Designing a minibinder against a DUF4406 domain-containing protein

The target is a DUF4406 domain-containing protein from Eggerthellaceae.

Target sequence: MTRPVLYVSGPVTGMPDDNREAFEAAADELAACGYIVRIPHWDVRPGEKWPAAMRITLMAIIAQADGLAMLDGWERSEGAQLEAHVARSLMMPVKTVSQWAARMPAKRGRKTCK

Starting binder sequence: MKKLTKAEGRALGEELVDAIVETYENVPGGEDLTPSEKLNSPAFTKVMNPSMIAMLAALVRALFQ

The predicted pose of the binder on its target:
């Protein structure tokens, strides 16, 4: 069985440093649970205009992701809402970071998974 | 439909994603709408039709091969 690939989605535009710290923290937490995790900051350059950024992230989700992992505040993020809508249309699971973490039972030596 | 190569899947995916983003940005009256209202608008619902969804699903299969 291959490890599920999760794409982290949430507020970027208008956030200090494009909210990088929150995305990286979520990625670290989910990786500790056994997921392969990607964040948009690896694909989208700082300062990219919203439409171009959305083309990049939607393509990455379609090409790579088994599910979306939603950060706090995603419900108020236009980009995250569009990403979630597309993922749901593909029957791709859309869950919060904590919901994804709860699906992986705690493993020996893992501190962040239940 | 024939099995897509990774290159064919990527090219098709870029076209489909472009259509999704462009339609979202050009929802009539969109400047006065919330993101939820735009996503549920007739214009956006029309682009996210069963054929679009089927093509996107085929891309997922092609790109994960």
């Amino acid at each position: 069985m291959t490890r599920p690939v999760l794409y982290v989605s949430g507020p970027v535009t208008g956030m200090p440093d494009d909210n990088r710290e929150a995305f990286e923290a979520a990625a670290d937490e989910l990786a500790a649970c056994g997921y392969i995790v990607r964040i948009p900051h690896w694909d989208v350059r700082p300062g990219e205009k919203w439409p171009a950024a959305m083309r990049i992230t939607l393509m990455a989700i379609i090409a790579q992701a088994d599910g979306l992992a939603m950060l706090d505040g995603w419900e108020r993020s236009e980009g995250a809402q569009l990403e979630a809508h597309v993922a749901r249309s593909l029957m791709m699971p859309v869950k919060t970071v904590s919901q994804w973490a709860a699906r992986m039972p705690a493993k020996r030596g893992r501190k962040t998974c239940k | 439909m024939k099995k897509l190569t990774k290159a064919e899947g990527r090219a098709l995916g870029e076209e489909l994603v472009d259509a999704i983003v462009e339609t979202y940005e050009n929802v009539p009256g969109g400047e006065d709408l919330t993101p939820s209202e735009k996503l549920n608008s007739p214009a956006f619902t029309k682009v996210m039709n069963p054929s679009m969804i089927a093509m996107l699903a085929a891309l997922v299969r092609a790109l994960f091969q």

All structures and binding outcomes here come from computation, and none has been measured.

What does V17I do in helix 1 of the binder, where Val17 rests against the target's Arg55, Leu58 and Met59?

Prediction: Binding is about the same, so the starting design remains the current lead. Isoleucine keeps those contacts and reaches target Ile62, while binder Val21 loses target Met54. The gain and loss may cancel.

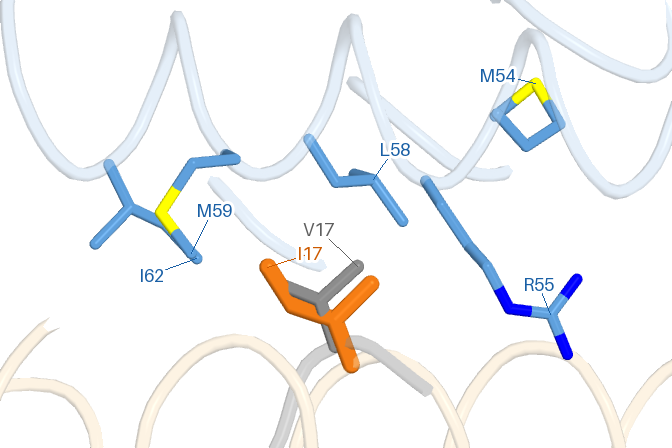
V17I near target Arg55, Leu58, Met59 and Ile62, with the old side chain gray, the new one orange and target residues blue. Only one of the repeated predictions is pictured each time, with dashes for its possible hydrogen bonds; some don't hold up in repeat predictions, and the text doesn't count them.

Binder Pro35, in helix 2, lies against the target's Glu78 and Gln81. How does P35R fare?

Prediction: This design is predicted to bind more weakly than the current lead. Arginine keeps both partners, touches target Ser77 and hydrogen-bonds to the backbone of target Arg76. However, contacts shift along binder helix 4, where Ile53, Leu56 and Leu59 lose theirs and others form. Accommodating the long side chain may disturb the fit elsewhere.

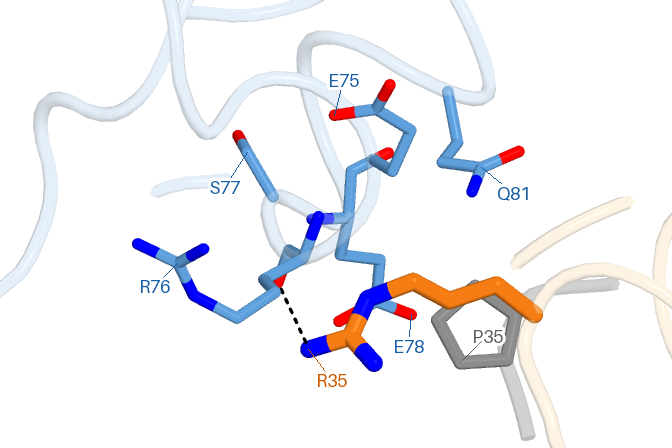
P35R beside target Arg76, Ser77, Glu78 and Gln81.

What if the same proline, next to target Glu78 and Gln81, takes the substitution P35S?

Prediction: No real change in binding is expected, and the lead stays. Serine keeps both contacts, though binder Leu59 loses target Ile62. A compact side chain seems sufficient here, with or without the proline ring.

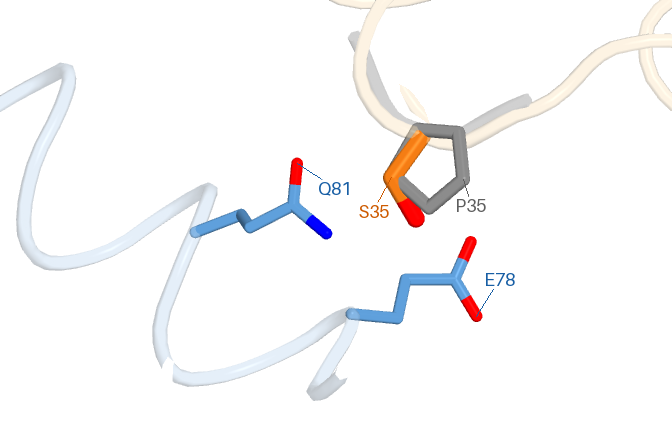
P35S with target Glu78 and Gln81.

In binder helix 1, Arg10 touches the target's Met59. What comes of R10Y?

Prediction: The design is level with the current lead and is not kept. Tyrosine also meets target Met59, suggesting that its ring can stand in for arginine's hydrocarbon stem. Binder Leu56 and Leu59 lose their target contacts at no apparent cost.

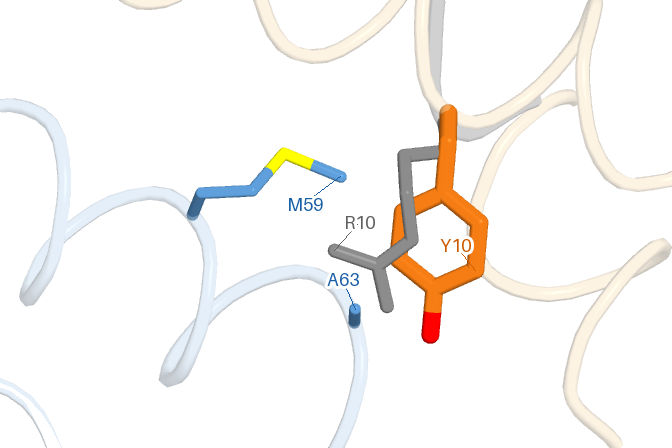
R10Y near target Met59 and Ala63.

Binder Gly13 in helix 1 only grazes target Met59, and binder Ile53 in helix 4 meets target Ser89. How do G13M and I53H do together?

Prediction: Modelled binding is essentially unchanged, and neither is carried forward. Met13 reaches target Met59 and Ile62, His53 stays against target Ser89, and binder Glu14 gains target Met59. Binder Leu59 loses target Ile62, so the methionine may partly be replacing an existing contact.

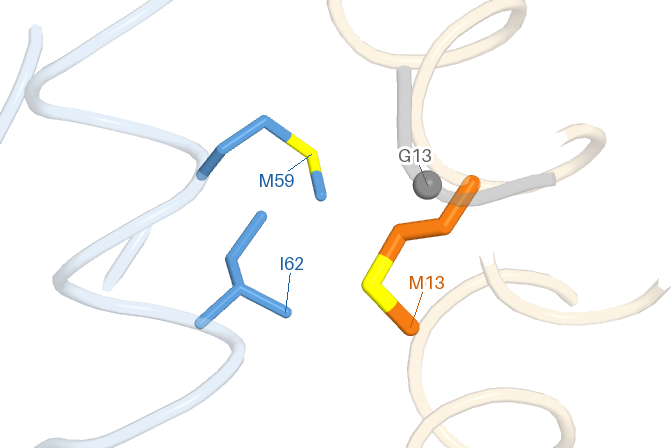
G13M with target Met59 and Ile62.

Val60, in binder helix 4, sits against the target's Ile62. What is the effect of V60R?

Prediction: The design is predicted to bind more tightly and becomes the current lead. Arginine touches target Ile62 and Leu90 and hydrogen-bonds to the backbone of target Ile62 and Ala65. A target helix gives way to a loop here. Helix ends often leave carbonyl oxygens free to accept hydrogen bonds, which probably explains why arginine suits the site.

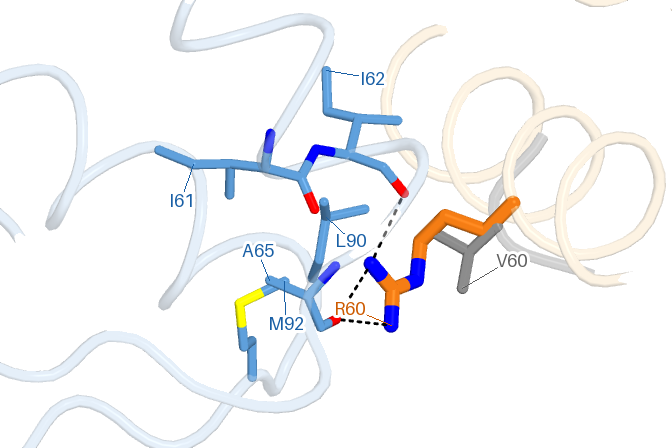
V60R among target Ile62, Ala65 and Leu90.

In this lead, binder Glu25 in helix 1 contacts target Pro51, while binder Ala57 in helix 4 hardly reaches target Leu90. What happens with E25L and A57Y?

Prediction: The pair is expected to bind much as the current lead does and is set aside. Leu25 lies against target Trp50 and Pro51, and Tyr57 touches target Leu90 and hydrogen-bonds to its backbone. The contacts do not explain why these additions bring no gain.

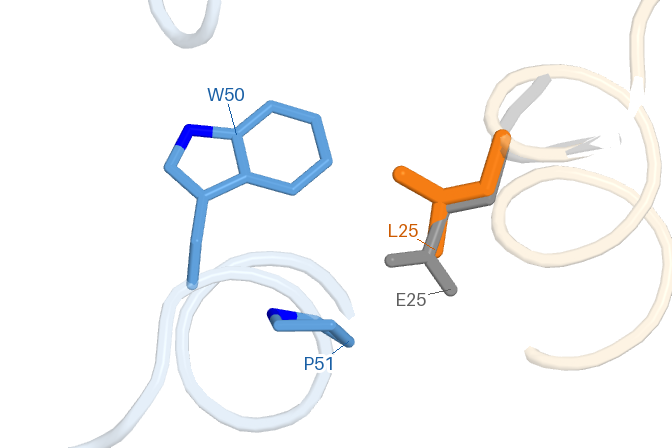
E25L beside target Trp50 and Pro51.

How does V21I affect binder helix 1, where Val21 nestles among the target's Pro51, Met54 and Arg55?

Prediction: Computed binding holds steady, and valine stays. Isoleucine adds target Leu58, and binder Glu14 gains a salt bridge to target Arg55 and contact with Met59, while binder Phe64 loses target Ala65. Valine may already fill this site adequately.

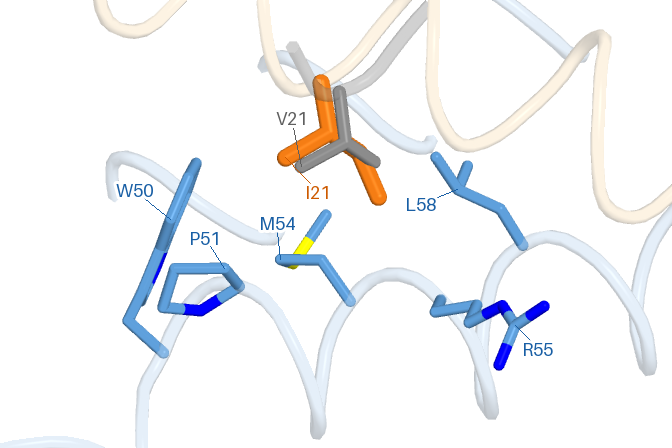
V21I among target Pro51, Met54, Arg55 and Leu58.

Binder Tyr24 in helix 1 contacts target Trp50, Glu78 and Leu82 and hydrogen-bonds to that glutamate, which also forms a salt bridge with binder Lys38 in helix 2. What do Y24I and K38E do together?

Prediction: The binder is predicted to bind more weakly, and both substitutions are dropped. Ile24 retains only target Trp50, and Glu38 puts a negative charge near target Glu78. Lost aromatic packing, lost polar bonds and charge repulsion are all plausible causes, which this design cannot separate.

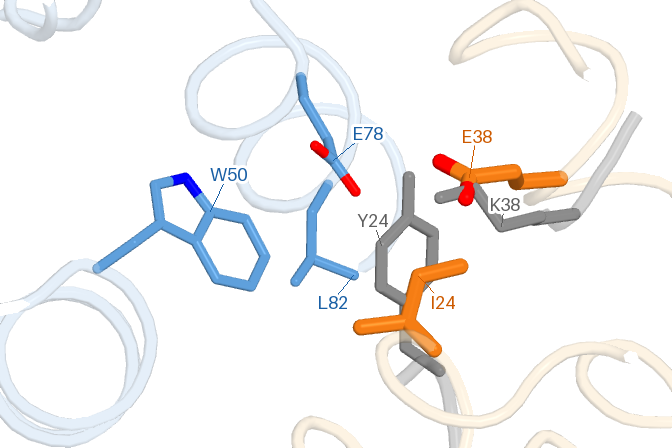
Y24I and K38E around target Trp50, Glu78 and Leu82.

Binder Leu39 in helix 2 rests on target Gln81, Leu82 and His85, and binder Phe64 in helix 4 on target Ala63, Gln64 and Ala65. What follows from L39E with F64K?

Prediction: Binding comes out similar, so the lead is unchanged. Glu39 touches target His85 and hydrogen-bonds to it and to the Leu82 backbone. Lys64 keeps target Ala63 and forms a salt bridge with target Asp66. New polar bonds may offset lost packing, or one substitution may mask the other.

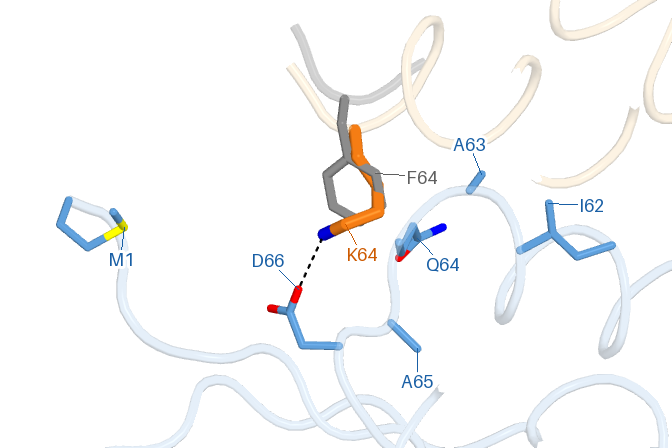
F64K near target Ala63, Gln64, Ala65 and Asp66.

What about F64R alone, replacing the binder ring that lies along target Ala63, Gln64 and Ala65?

Prediction: Tighter binding is predicted, and the current lead now carries V60R and F64R. Arg64 forms a salt bridge with target Asp66 and hydrogen-bonds to the backbone of target Gln64 and Ala65. Elsewhere, binder Asp18 and Met48 settle against target Arg55 and His85, respectively. Arginine's broad charged tip probably helps by engaging acid and backbone together, which lysine did not do.

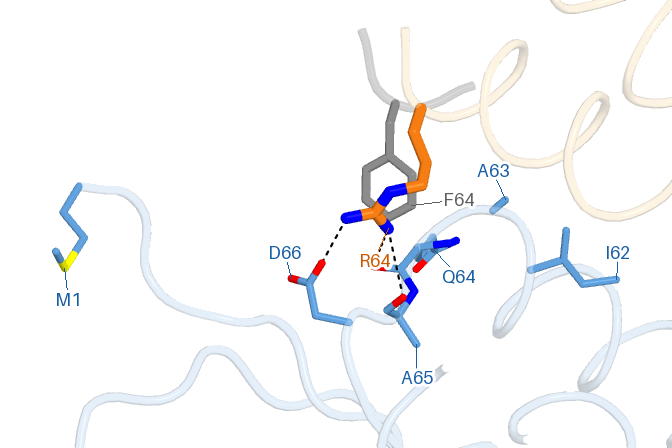
F64R with target Gln64, Ala65 and Asp66.

Binder Arg60 touches target Ile62 and hydrogen-bonds to the backbone there and at target Ala65. What does reversing its charge with R60E do?

Prediction: The design is predicted to bind about as tightly, and Arg60 stays. Glutamate loses those bonds and only brushes target Ile62, Leu90 and Met92. Binder Arg64, however, trades its backbone bond to target Gln64 for bonds to the Ile61 and Ile62 backbone, which may compensate.

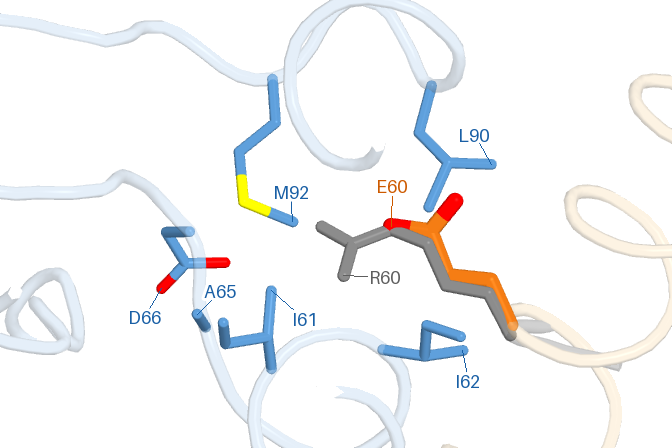
R60E near target Ile61, Ile62, Ala65, Leu90 and Met92.

How does the binder respond to V17E, at the helix 1 position facing target Arg55, Leu58 and Met59?

Prediction: There is little difference from the current lead, which is retained. Glutamate keeps these contacts and is modelled with a hydrogen bond to the backbone of target Met59, while binder Val21 loses target Arg55. Its stem may supply the packing, with the nearby target arginine making the charge tolerable.

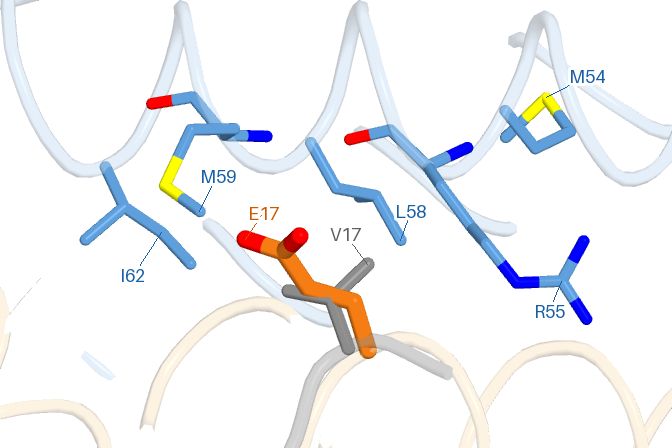
V17E beside target Arg55, Leu58 and Met59.

What happens when R60D replaces binder Arg60, with its bonds to the backbone of target Ile62 and Ala65?

Prediction: Weaker binding is predicted, so the lead keeps arginine. Aspartate scarcely reaches target Ile62. Binder Arg64 gains contact with target Gln64 but none of the new backbone bonds seen with R60E, and binder Asp18 and Met48 lose packing against target Arg55 and His85. Since glutamate is tolerated, the shorter reach and missing compensation are likelier causes than charge alone.

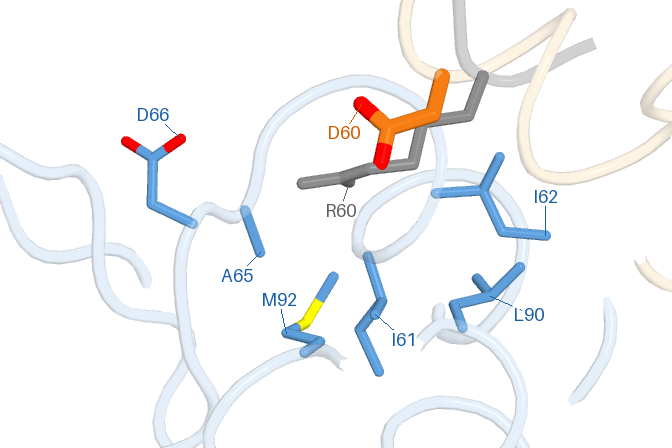
R60D near target Ile62, Ala65 and Asp66.

In the current lead, binder Glu25 lies against target Trp50 and Pro51. What does E25S change?

Prediction: Expected binding stays much the same, and the substitution is not adopted. Serine makes only glancing contact with target Trp50. Together with the earlier leucine design, this suggests that the position contributes little.

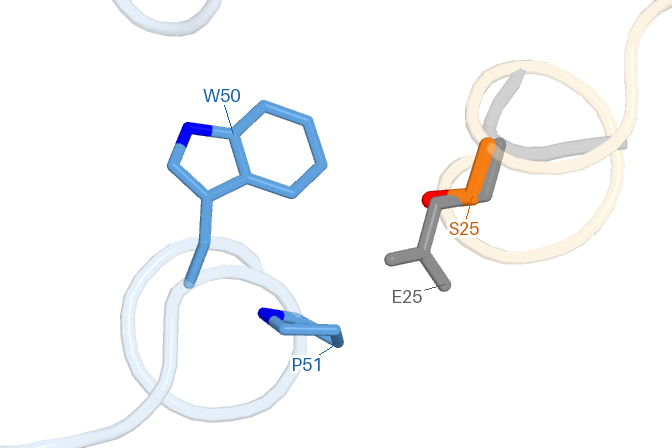
E25S with target Trp50 and Pro51.

In binder helix 4, Ser51 has no consistent partner on the target, and Leu59 contacts target Ile62. How do S51E and L59V fare together?

Prediction: This design is predicted to bind more tightly, and both substitutions join the current lead. Glu51 likewise has no lasting target contact, and Val59 only skims target Ile62, so the contacts do not explain the gain. An effect on overall charge or helix positioning is possible, but neither substitution can be credited alone.

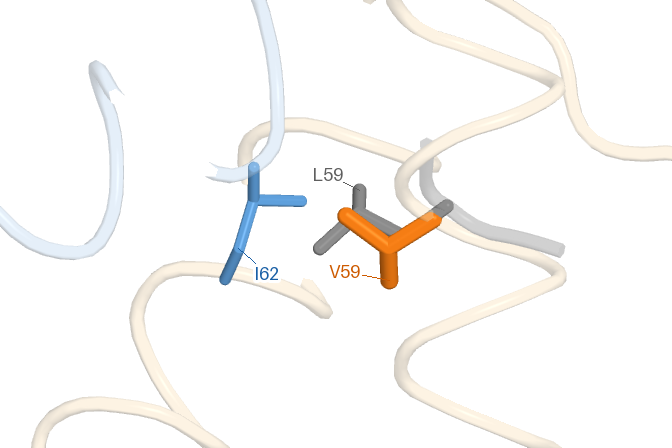
L59V beside target Ile62.

With helix 4 altered, what does V21I do where binder Val21 still meets target Pro51, Met54 and Arg55?

Prediction: Modelled binding is again about equal, and valine is kept. Isoleucine adds target Leu58 as before, while binder Arg64 loses its backbone bond to target Gln64. Similar outcomes in different leads suggest that extra bulk offers little here.

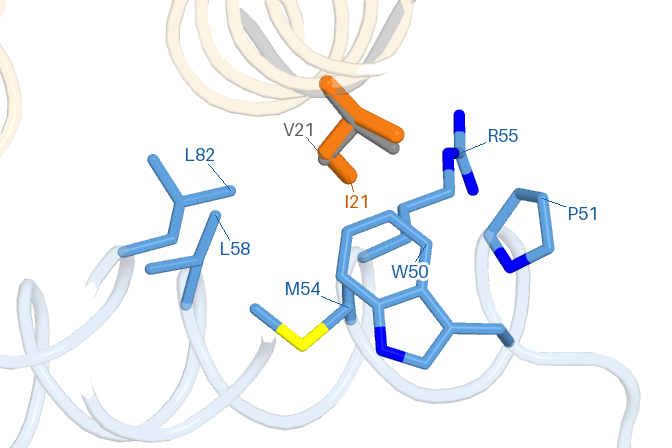
V21I near target Pro51, Met54, Arg55 and Leu58.

And how does V17I do in this lead, where binder Val17 contacts target Arg55, Leu58 and Met59?

Prediction: No appreciable shift in binding is computed, so the lead stands. Isoleucine again reaches target Ile62, and binder Arg64 loses its backbone bond to target Gln64. Valine appears to provide enough packing already.

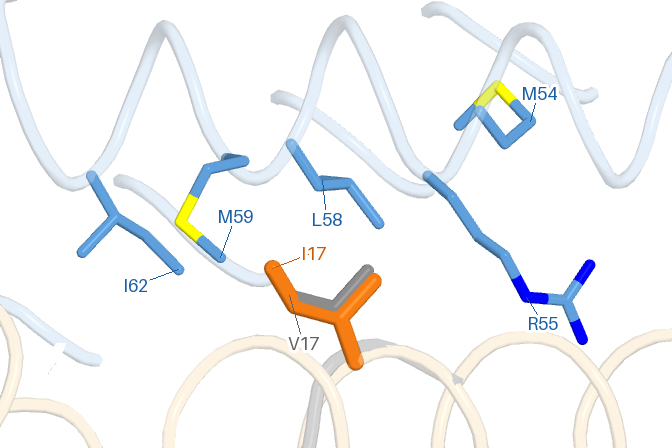
V17I with target Arg55, Leu58, Met59 and Ile62.

Binder Lys38 in helix 2 forms a salt bridge with target Glu78, and binder Phe44 in helix 3 leans on target Leu82 and His85. What results from K38N with F44M?

Prediction: The design is predicted to bind comparably and is not carried forward. Asn38 has no stable target contact, Met44 only grazes target Leu82, and binder Met48 loses target His85. The contacts do not explain why these losses are tolerated. The salt bridge seems dispensable, so the Y24I and K38E outcome more likely reflects the missing tyrosine, charge repulsion or both.

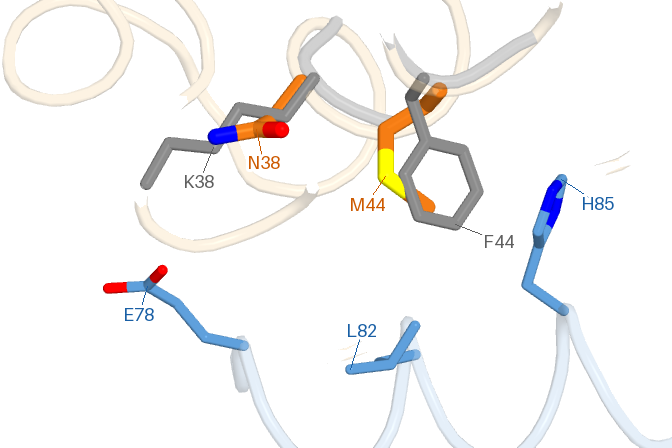
K38N and F44M around target Glu78, Leu82 and His85.

The best design overall carries S51E, L59V, V60R and F64R, and is predicted to bind far more tightly than the start.

Final binder sequence: MKKLTKAEGRALGEELVDAIVETYENVPGGEDLTPSEKLNSPAFTKVMNPEMIAMLAAVRRALRQ

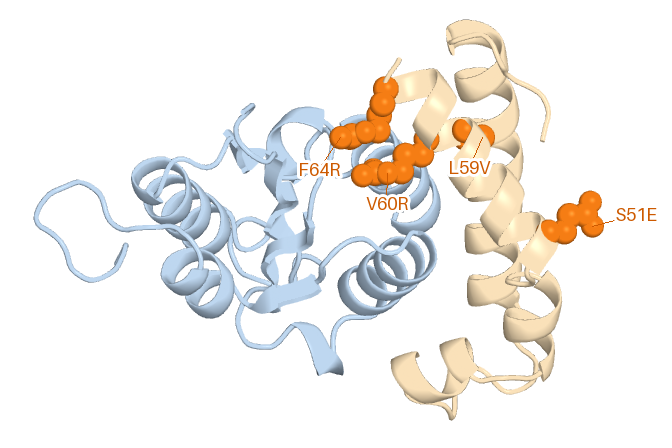
The whole final complex, with the target pale blue, the binder pale orange and side chains that differ from the start as orange spheres.

The predictions favor long hydrogen-bond donors where the target's helix runs into the loop at Ala65 and Asp66. Arginines at binder positions 60 and 64 each improve predicted binding as single substitutions, with both engaging the target backbone and Arg64 also pairing with target Asp66. Binder Glu51 and Val59 are favored as a pair, for reasons that remain unclear.

The rest of the modelled interface relies largely on packing. Valine suffices at binder positions 17 and 21, along the target helix from Pro51 to Met59, and isoleucine adds no predicted benefit. Binder Tyr24 spans target Trp50, Glu78 and Leu82 and appears worth keeping, while binder position 35 suits a compact residue such as proline or serine. Binder positions 10 and 25 look permissive.

The predictions argue against arginine at binder position 35, aspartate at 60, and replacing Tyr24 with isoleucine while placing an acid at 38, beside target Glu78. Added contacts often leave predicted binding unchanged, and the clearest gains come from matching the target's exposed backbone and neighboring negative charge.